A lysine on the target, with side chains from two binder helices gathered around it, was the most distinctive residue of this site. The target was the phosphocarrier protein HPr from Vibrio breoganii, and the binder was a 93-residue minibinder. All structures and binding changes here were computed, and none was measured.

Target sequence: MKKFQDVVIGDANGLHTRPAAKLAKKASEFKSDITLFYRDGSANAKNLKDIVDLRVQGNATVALSAEGPDSEQALTDLRDLLKEA

Starting binder: SAAEDDEDAETLKFAARQLIQMLQRLLEDEDISPDRLRETFRVLERIMRDVEEREERLERRLRRHGRPPLDDEAERYFRIQRRLARRVRRRIQ

That lysine was K49, and the binder met it with M22 from helix 1 and T40, V43, L44 and I47 from helix 2. The rest of helix 1's footprint ran from the target's R18 through A21, K22, A24 and K25 to K46 and L48. Helix 2 also reached the target's T17, R18, L48 and V52. Each round made substitutions in the incumbent, meaning the best design so far, and was judged against it.

The first round introduced I to V at position 47 and R to K at position 54, which together severely impaired predicted binding. The binder's I47 had rested against the target's L48, K49 and V52, and valine, one carbon shorter, no longer reached K49. Lysine at 54 lay against the target's R18, as arginine had. The lost packing was a plausible cause, but the two substitutions were not tested separately.

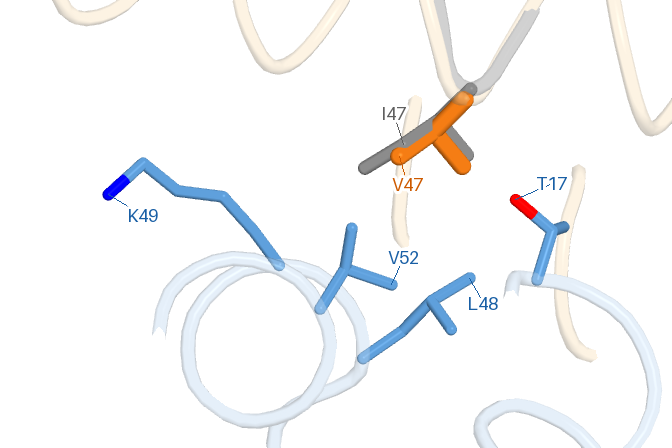
I to V at position 47, with the old side chain in gray, the new one in orange, and target residues T17, L48, K49 and V52 in blue. Dashes in these pictures mark polar contacts in a single prediction; the description keeps to bonds found in a majority of the models.

The variant with Q to L at position 18 fell far below the incumbent in modelled binding. The binder's Q18, on helix 1, had hydrogen-bonded to the backbone of the target's K46 and L48 while leaning on L48. With leucine, no reliable bound arrangement emerged. Leucine's side chain cannot form hydrogen bonds, which suggested that the amide had helped locate the helix.

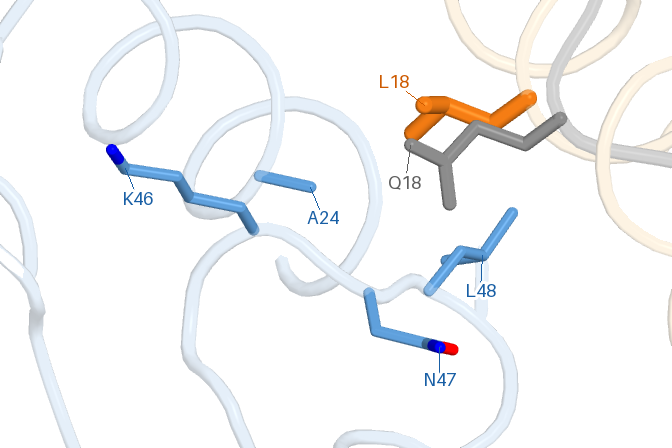
Q to L at position 18, shown with the target's A24, K46, N47 and L48.

For F to W at position 14, predicted engagement of the target was comparable to the incumbent's. Both rings lay against the target's A24 and K25, but with tryptophan the binder's Q18, a turn along helix 1, lost its backbone hydrogen bonds. The larger ring may have made up for what it disturbed. Phenylalanine stayed.

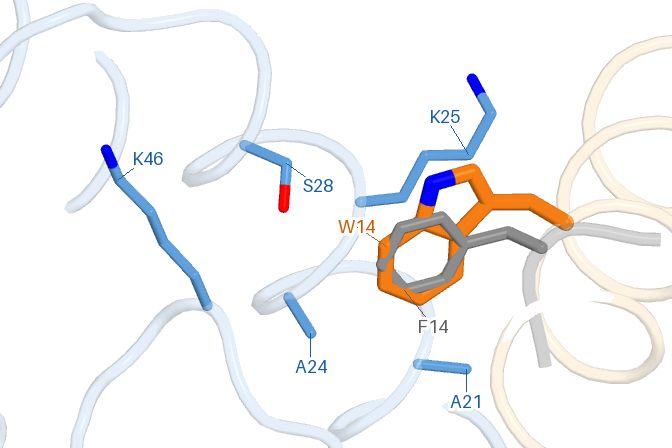
F to W at position 14, among target residues A21, A24, K25, S28 and K46.

In the predictions, R to M at position 46 together with R to D at position 57 appeared to boost binding, and this variant became the incumbent. The binder's R46, on helix 2, had sat near the target's R55, positive against positive. Methionine removed that pairing and just grazed the target's V52. Position 57 made no consistent contact before or after. Less repulsion from a basic target surface was a reasonable explanation, although neither substitution could be credited alone.

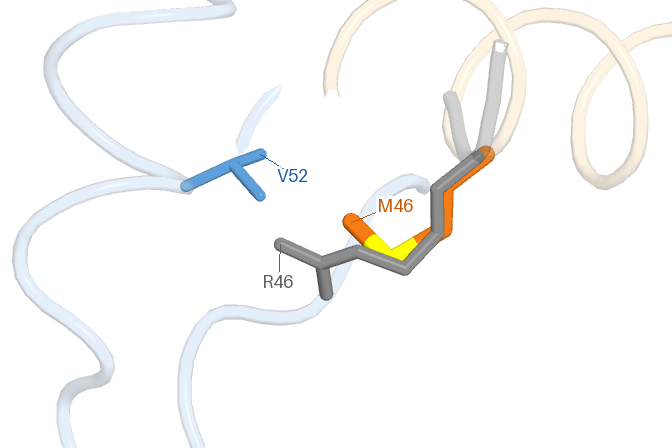
R to M at position 46, next to the target's V52.

The next substitution was E to D at position 7, and computed binding was essentially unchanged. The binder's glutamate had only brushed the target's K22, and aspartate brushed K22 and K25. Keeping the negative charge near those lysines probably made the swap easy to absorb. It was not carried forward.

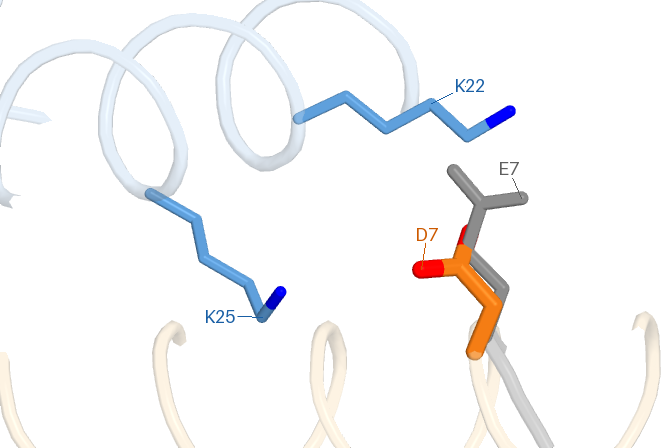
E to D at position 7, near the target's K22 and K25.

Predicted affinity dropped sharply for A to M at position 15. Alanine had made only light contact with the target's A21 and L48, and methionine pressed against both. Meanwhile the binder's T11 came away from the target's A21 and K22, and its F14 lost the contact it had by then with the target's S28. The added bulk seemed to prop helix 1 off the surface.

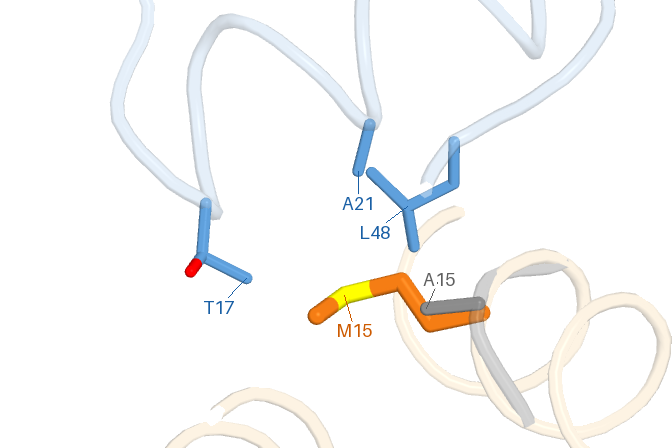
A to M at position 15, with target residues T17, A21 and L48.

Introducing T to D at position 11 and I to N at position 47 greatly impaired modelled binding. The variant could not be placed on the target with confidence. The binder's T11 had sat against the target's A21 and K22, and its I47 against L48, K49 and V52. Both replacements put more polar groups where packing had been, which is usually costly, but the blame could not be divided.

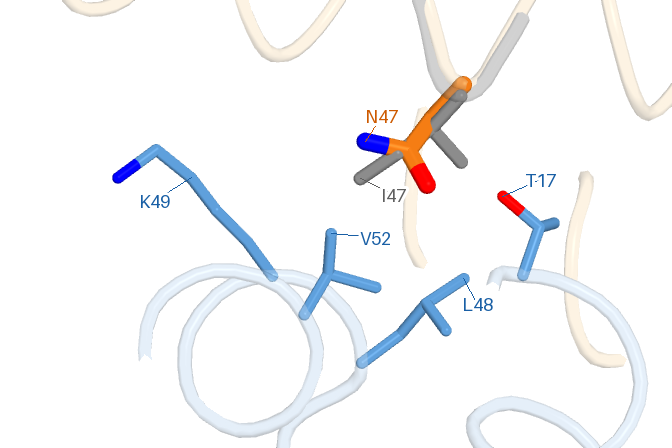
I to N at position 47, with the variant laid onto the earlier design's pose beside the target's T17, L48, K49 and V52.

The variant with E to Y at position 10 underperformed the incumbent by a wide margin in predicted binding. Both side chains only skimmed the target's K25, so the contacts did not explain the drop. Losing a negative charge near the target's lysines was one possibility.

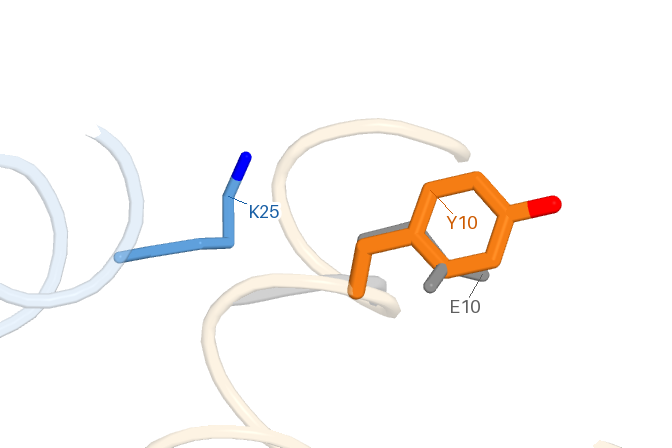
E to Y at position 10, beside the target's K25.

With F to A at position 14 and L to F at position 44, computed engagement was much reduced. No dependable binding pose was found. The binder's F14 had covered the target's A24, K25 and S28, and its L44 had flanked the target's K49. Removing a ring from helix 1 could have left a gap, and adding one to helix 2 could have caused crowding. Either or both might have been responsible.

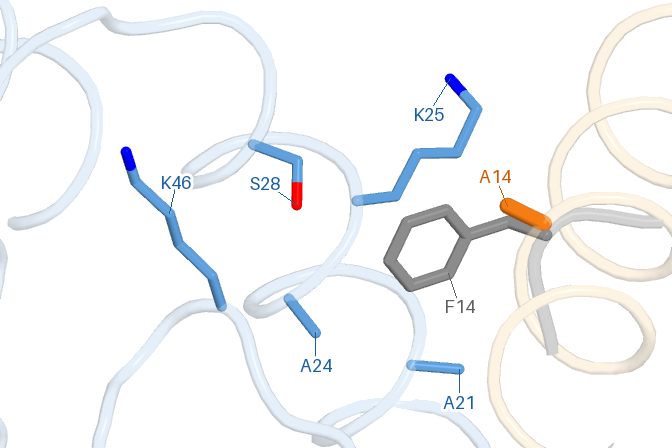
F to A at position 14, with the variant superimposed on the earlier design's pose near the target's A21, A24, K25, S28 and K46.

F to Y at position 14, paired with R to Q at position 54, appeared to compromise predicted binding. Tyrosine kept the ring's packing and added hydrogen bonds to the target's S28 and to the backbone of its A24 and K46. Glutamine stayed against the target's R18 without arginine's like charge. Both looked favorable, so the contacts did not account for the decline. A hydroxyl must shed water to enter an interface, so new hydrogen bonds need not bring a net gain.

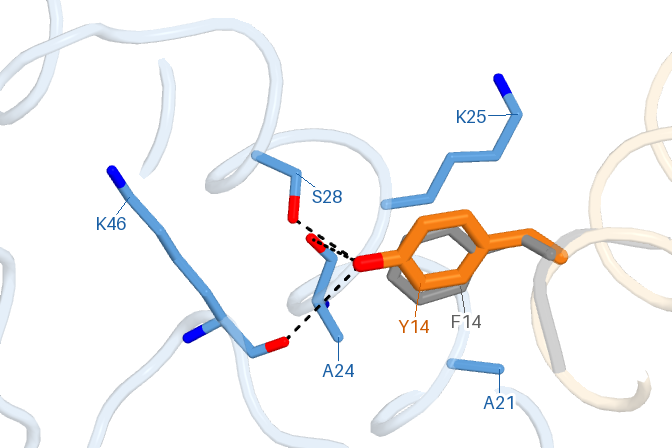
F to Y at position 14, surrounded by the target's A21, A24, K25, S28 and K46.

Another round made the substitution D to G at position 50, and the predicted outcome was a decline in binding. The binder's aspartate had nestled against the target's T17 and hydrogen-bonded to it, whereas glycine hardly reached it. The lost bond probably mattered, and glycine's flexibility may also have loosened helix 2.

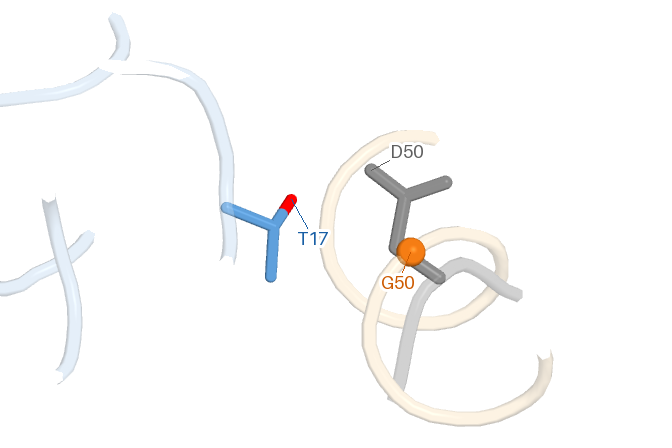
D to G at position 50, opposite the target's T17.

Expected affinity went down steeply for A to V at position 15. Valine sat more firmly against the target's L48 than alanine had, but lost the light touch on A21, and the binder's T11 lost the target's K22. With methionine and valine both disturbing a neighbor, this position seemed to have room only for something small.

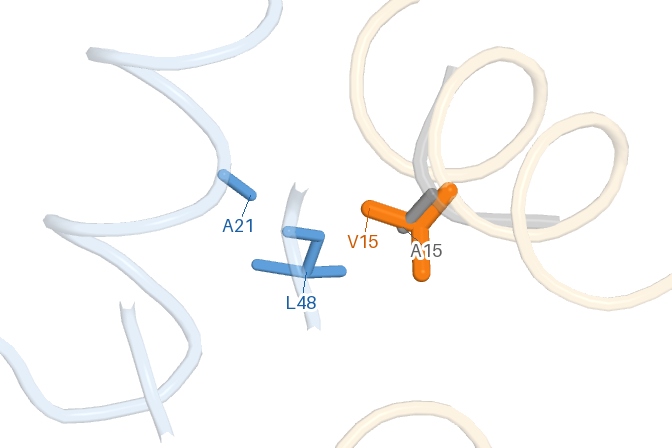
A to V at position 15, facing the target's A21 and L48.

When introduced into the binder, V to L at position 43 improved predicted binding, and it was carried forward. Valine had contacted only the target's K49, while leucine kept K49 and extended to D53. The binder's T40 lost its own contact with K49 in this model. Leucine's longer reach likely helped, since even charged residues offer carbon stems to pack against, and it also suits a helix better than valine does.

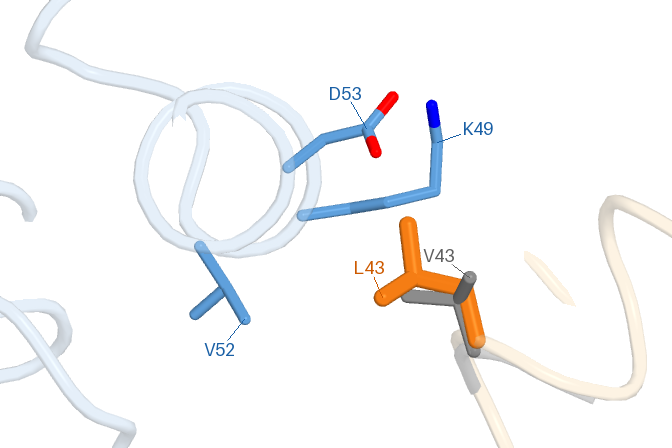
V to L at position 43, with the target's K49, V52 and D53.

The variant with R to M at position 54 outperformed that design in modelled binding and became the incumbent. By this stage the binder's arginine made only glancing contact with the target's R18, and methionine settled against it. A flexible, uncharged side chain could plausibly lie along R18 without repelling it. The earlier lysine and glutamine here had each come with a second substitution, so this was the first clean test of the position.

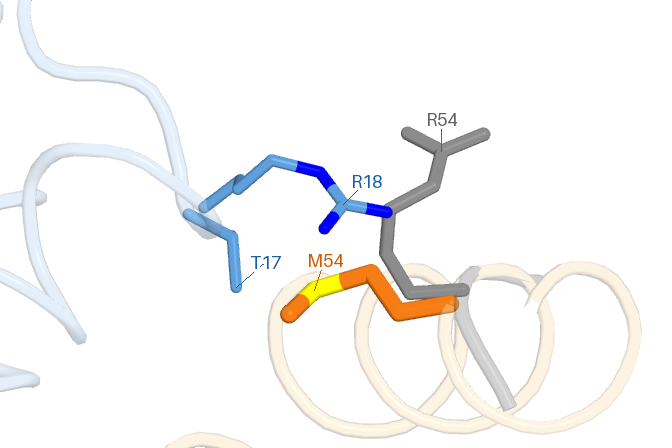
R to M at position 54, alongside the target's T17 and R18.

For E to W at position 7 with T to W at position 11, predicted engagement was far below the incumbent's. The binder's E7 had by now formed a salt bridge with the target's K25, which tryptophan traded for packing against K22. Tryptophan at 11 kept the target's A21 and K22 and added K25. The lost charge, the bulk of two large rings, or both may have outweighed the extra contact.

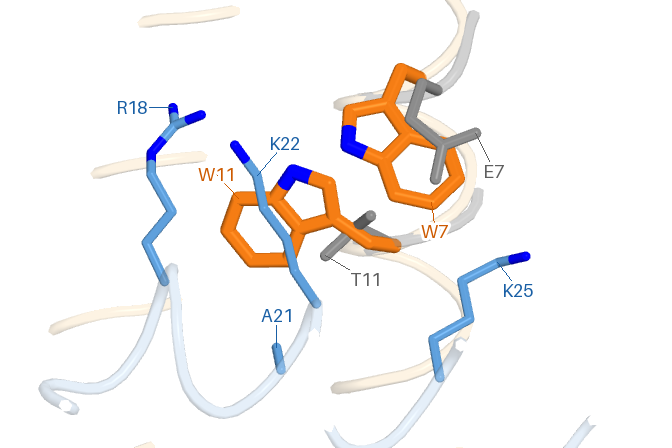
T to W at position 11 and E to W at position 7, with the target's R18, A21, K22 and K25.

Tried again in the current incumbent, Q to L at position 18 appeared to weaken computed binding, though less severely than before. This time leucine could be placed, but it only grazed the target's A24, K46 and L48, and glutamine's backbone hydrogen bonds were gone. Losses in both backgrounds suggested that this spot needed more than a side chain of similar size.

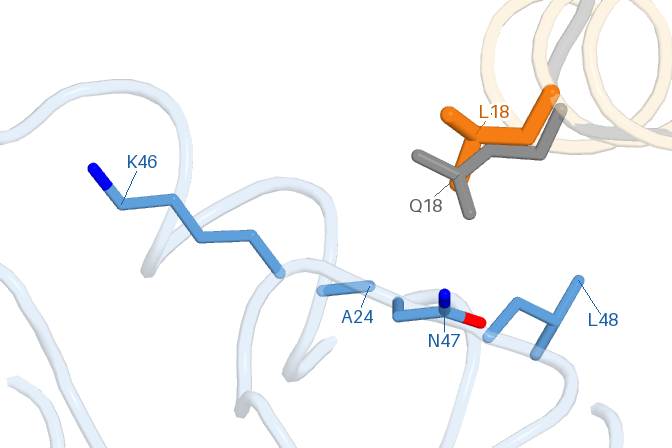
Q to L at position 18 in the later background, with the target's A24, K46, N47 and L48.

F to W at position 14 was also repeated, and the result was no real change in predicted binding. Tryptophan held the target's A24 and K25 but not S28, and the binder's Q18 again lost its backbone hydrogen bonds. Those bonds were therefore not indispensable in every setting, perhaps because the larger ring compensated. Phenylalanine was kept.

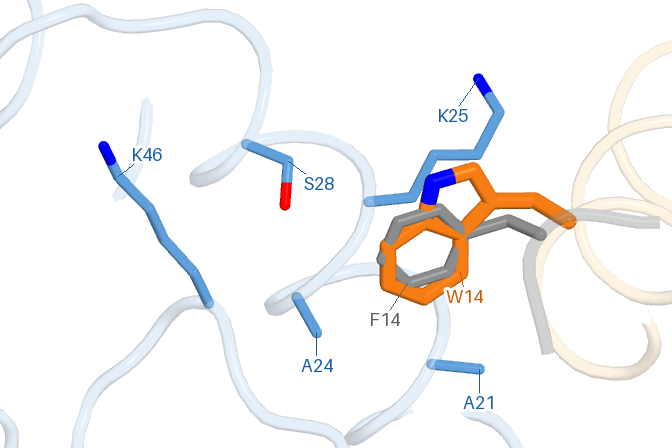
F to W at position 14 in the later background, with the target's A21, A24, K25, S28 and K46.

Predicted affinity stayed about the same for T to I at position 11. Both side chains sat against the target's A21 and K22, and the binder's E7 gained a salt bridge with K22. Isoleucine is branched like threonine, so shape seemed to matter more here than the hydroxyl. The incumbent stood.

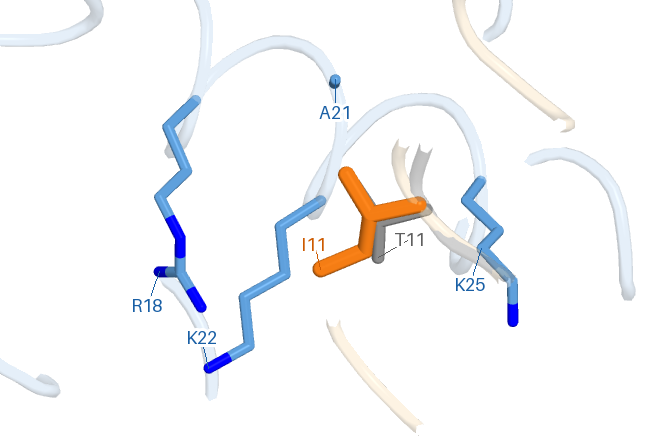
T to I at position 11, near the target's R18, A21, K22 and K25.

Introducing D to A at position 8 had no appreciable effect on modelled binding, and it was not adopted. The binder's D8 had formed a salt bridge with the target's R18, while alanine made no lasting contact. The binder's D57 took up a salt bridge with R18 instead, which may have covered the loss.

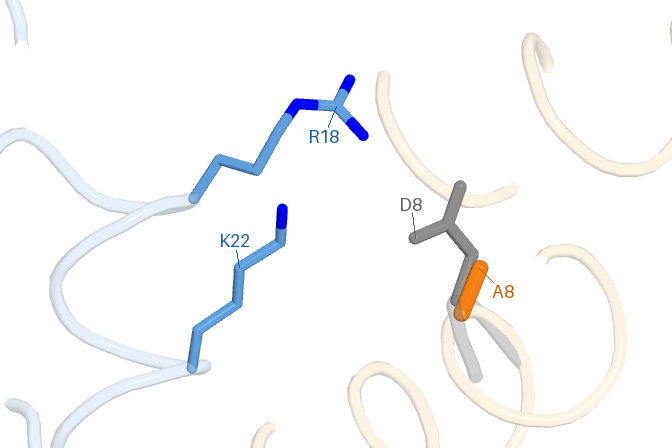
D to A at position 8, with the target's R18 and K22.

The best design overall carried V to L at position 43, R to M at positions 46 and 54, and R to D at position 57, all on helix 2. It was predicted to bind far better than the starting design, with a confidently modelled interface.

Final binder: SAAEDDEDAETLKFAARQLIQMLQRLLEDEDISPDRLRETFRLLEMIMRDVEEMEEDLERRLRRHGRPPLDDEAERYFRIQRRLARRVRRRIQ

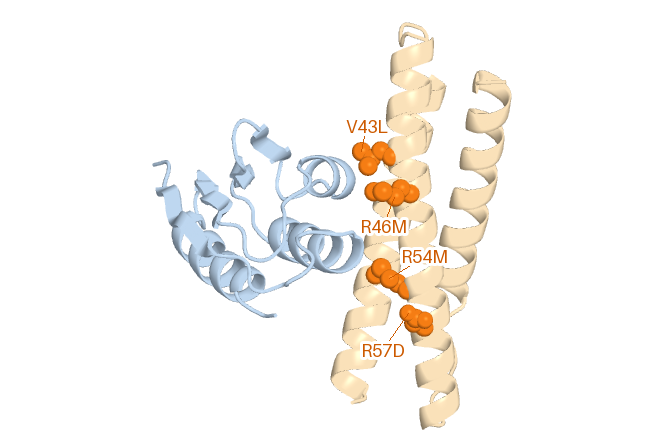
The final complex, with the target in pale blue, the binder in pale orange, and side chains that differ from the start as orange spheres.

On helix 2, the predictions favored nonpolar side chains with enough reach around the target's L48, K49 and V52. That meant leucine at 43 and the original L44 and I47, although those two were only changed in pairs. They also favored aspartate at 50 for the target's T17, and methionine over arginine at 54 for its R18. The gain from M46 with D57 likewise argued against positive charge near this basic surface.

On helix 1, they favored glutamine at 18 for the target's backbone at K46 and L48, phenylalanine or tryptophan at 14 over its A24 and K25, alanine at 15, and threonine or isoleucine at 11. Acidic residues at 7 and 10 were worth keeping, while the binder's D8 was dispensable with D57 present. The things to avoid were bulk at 15, leucine at 18, glycine at 50, tyrosine at 10 and paired tryptophans at 7 and 11.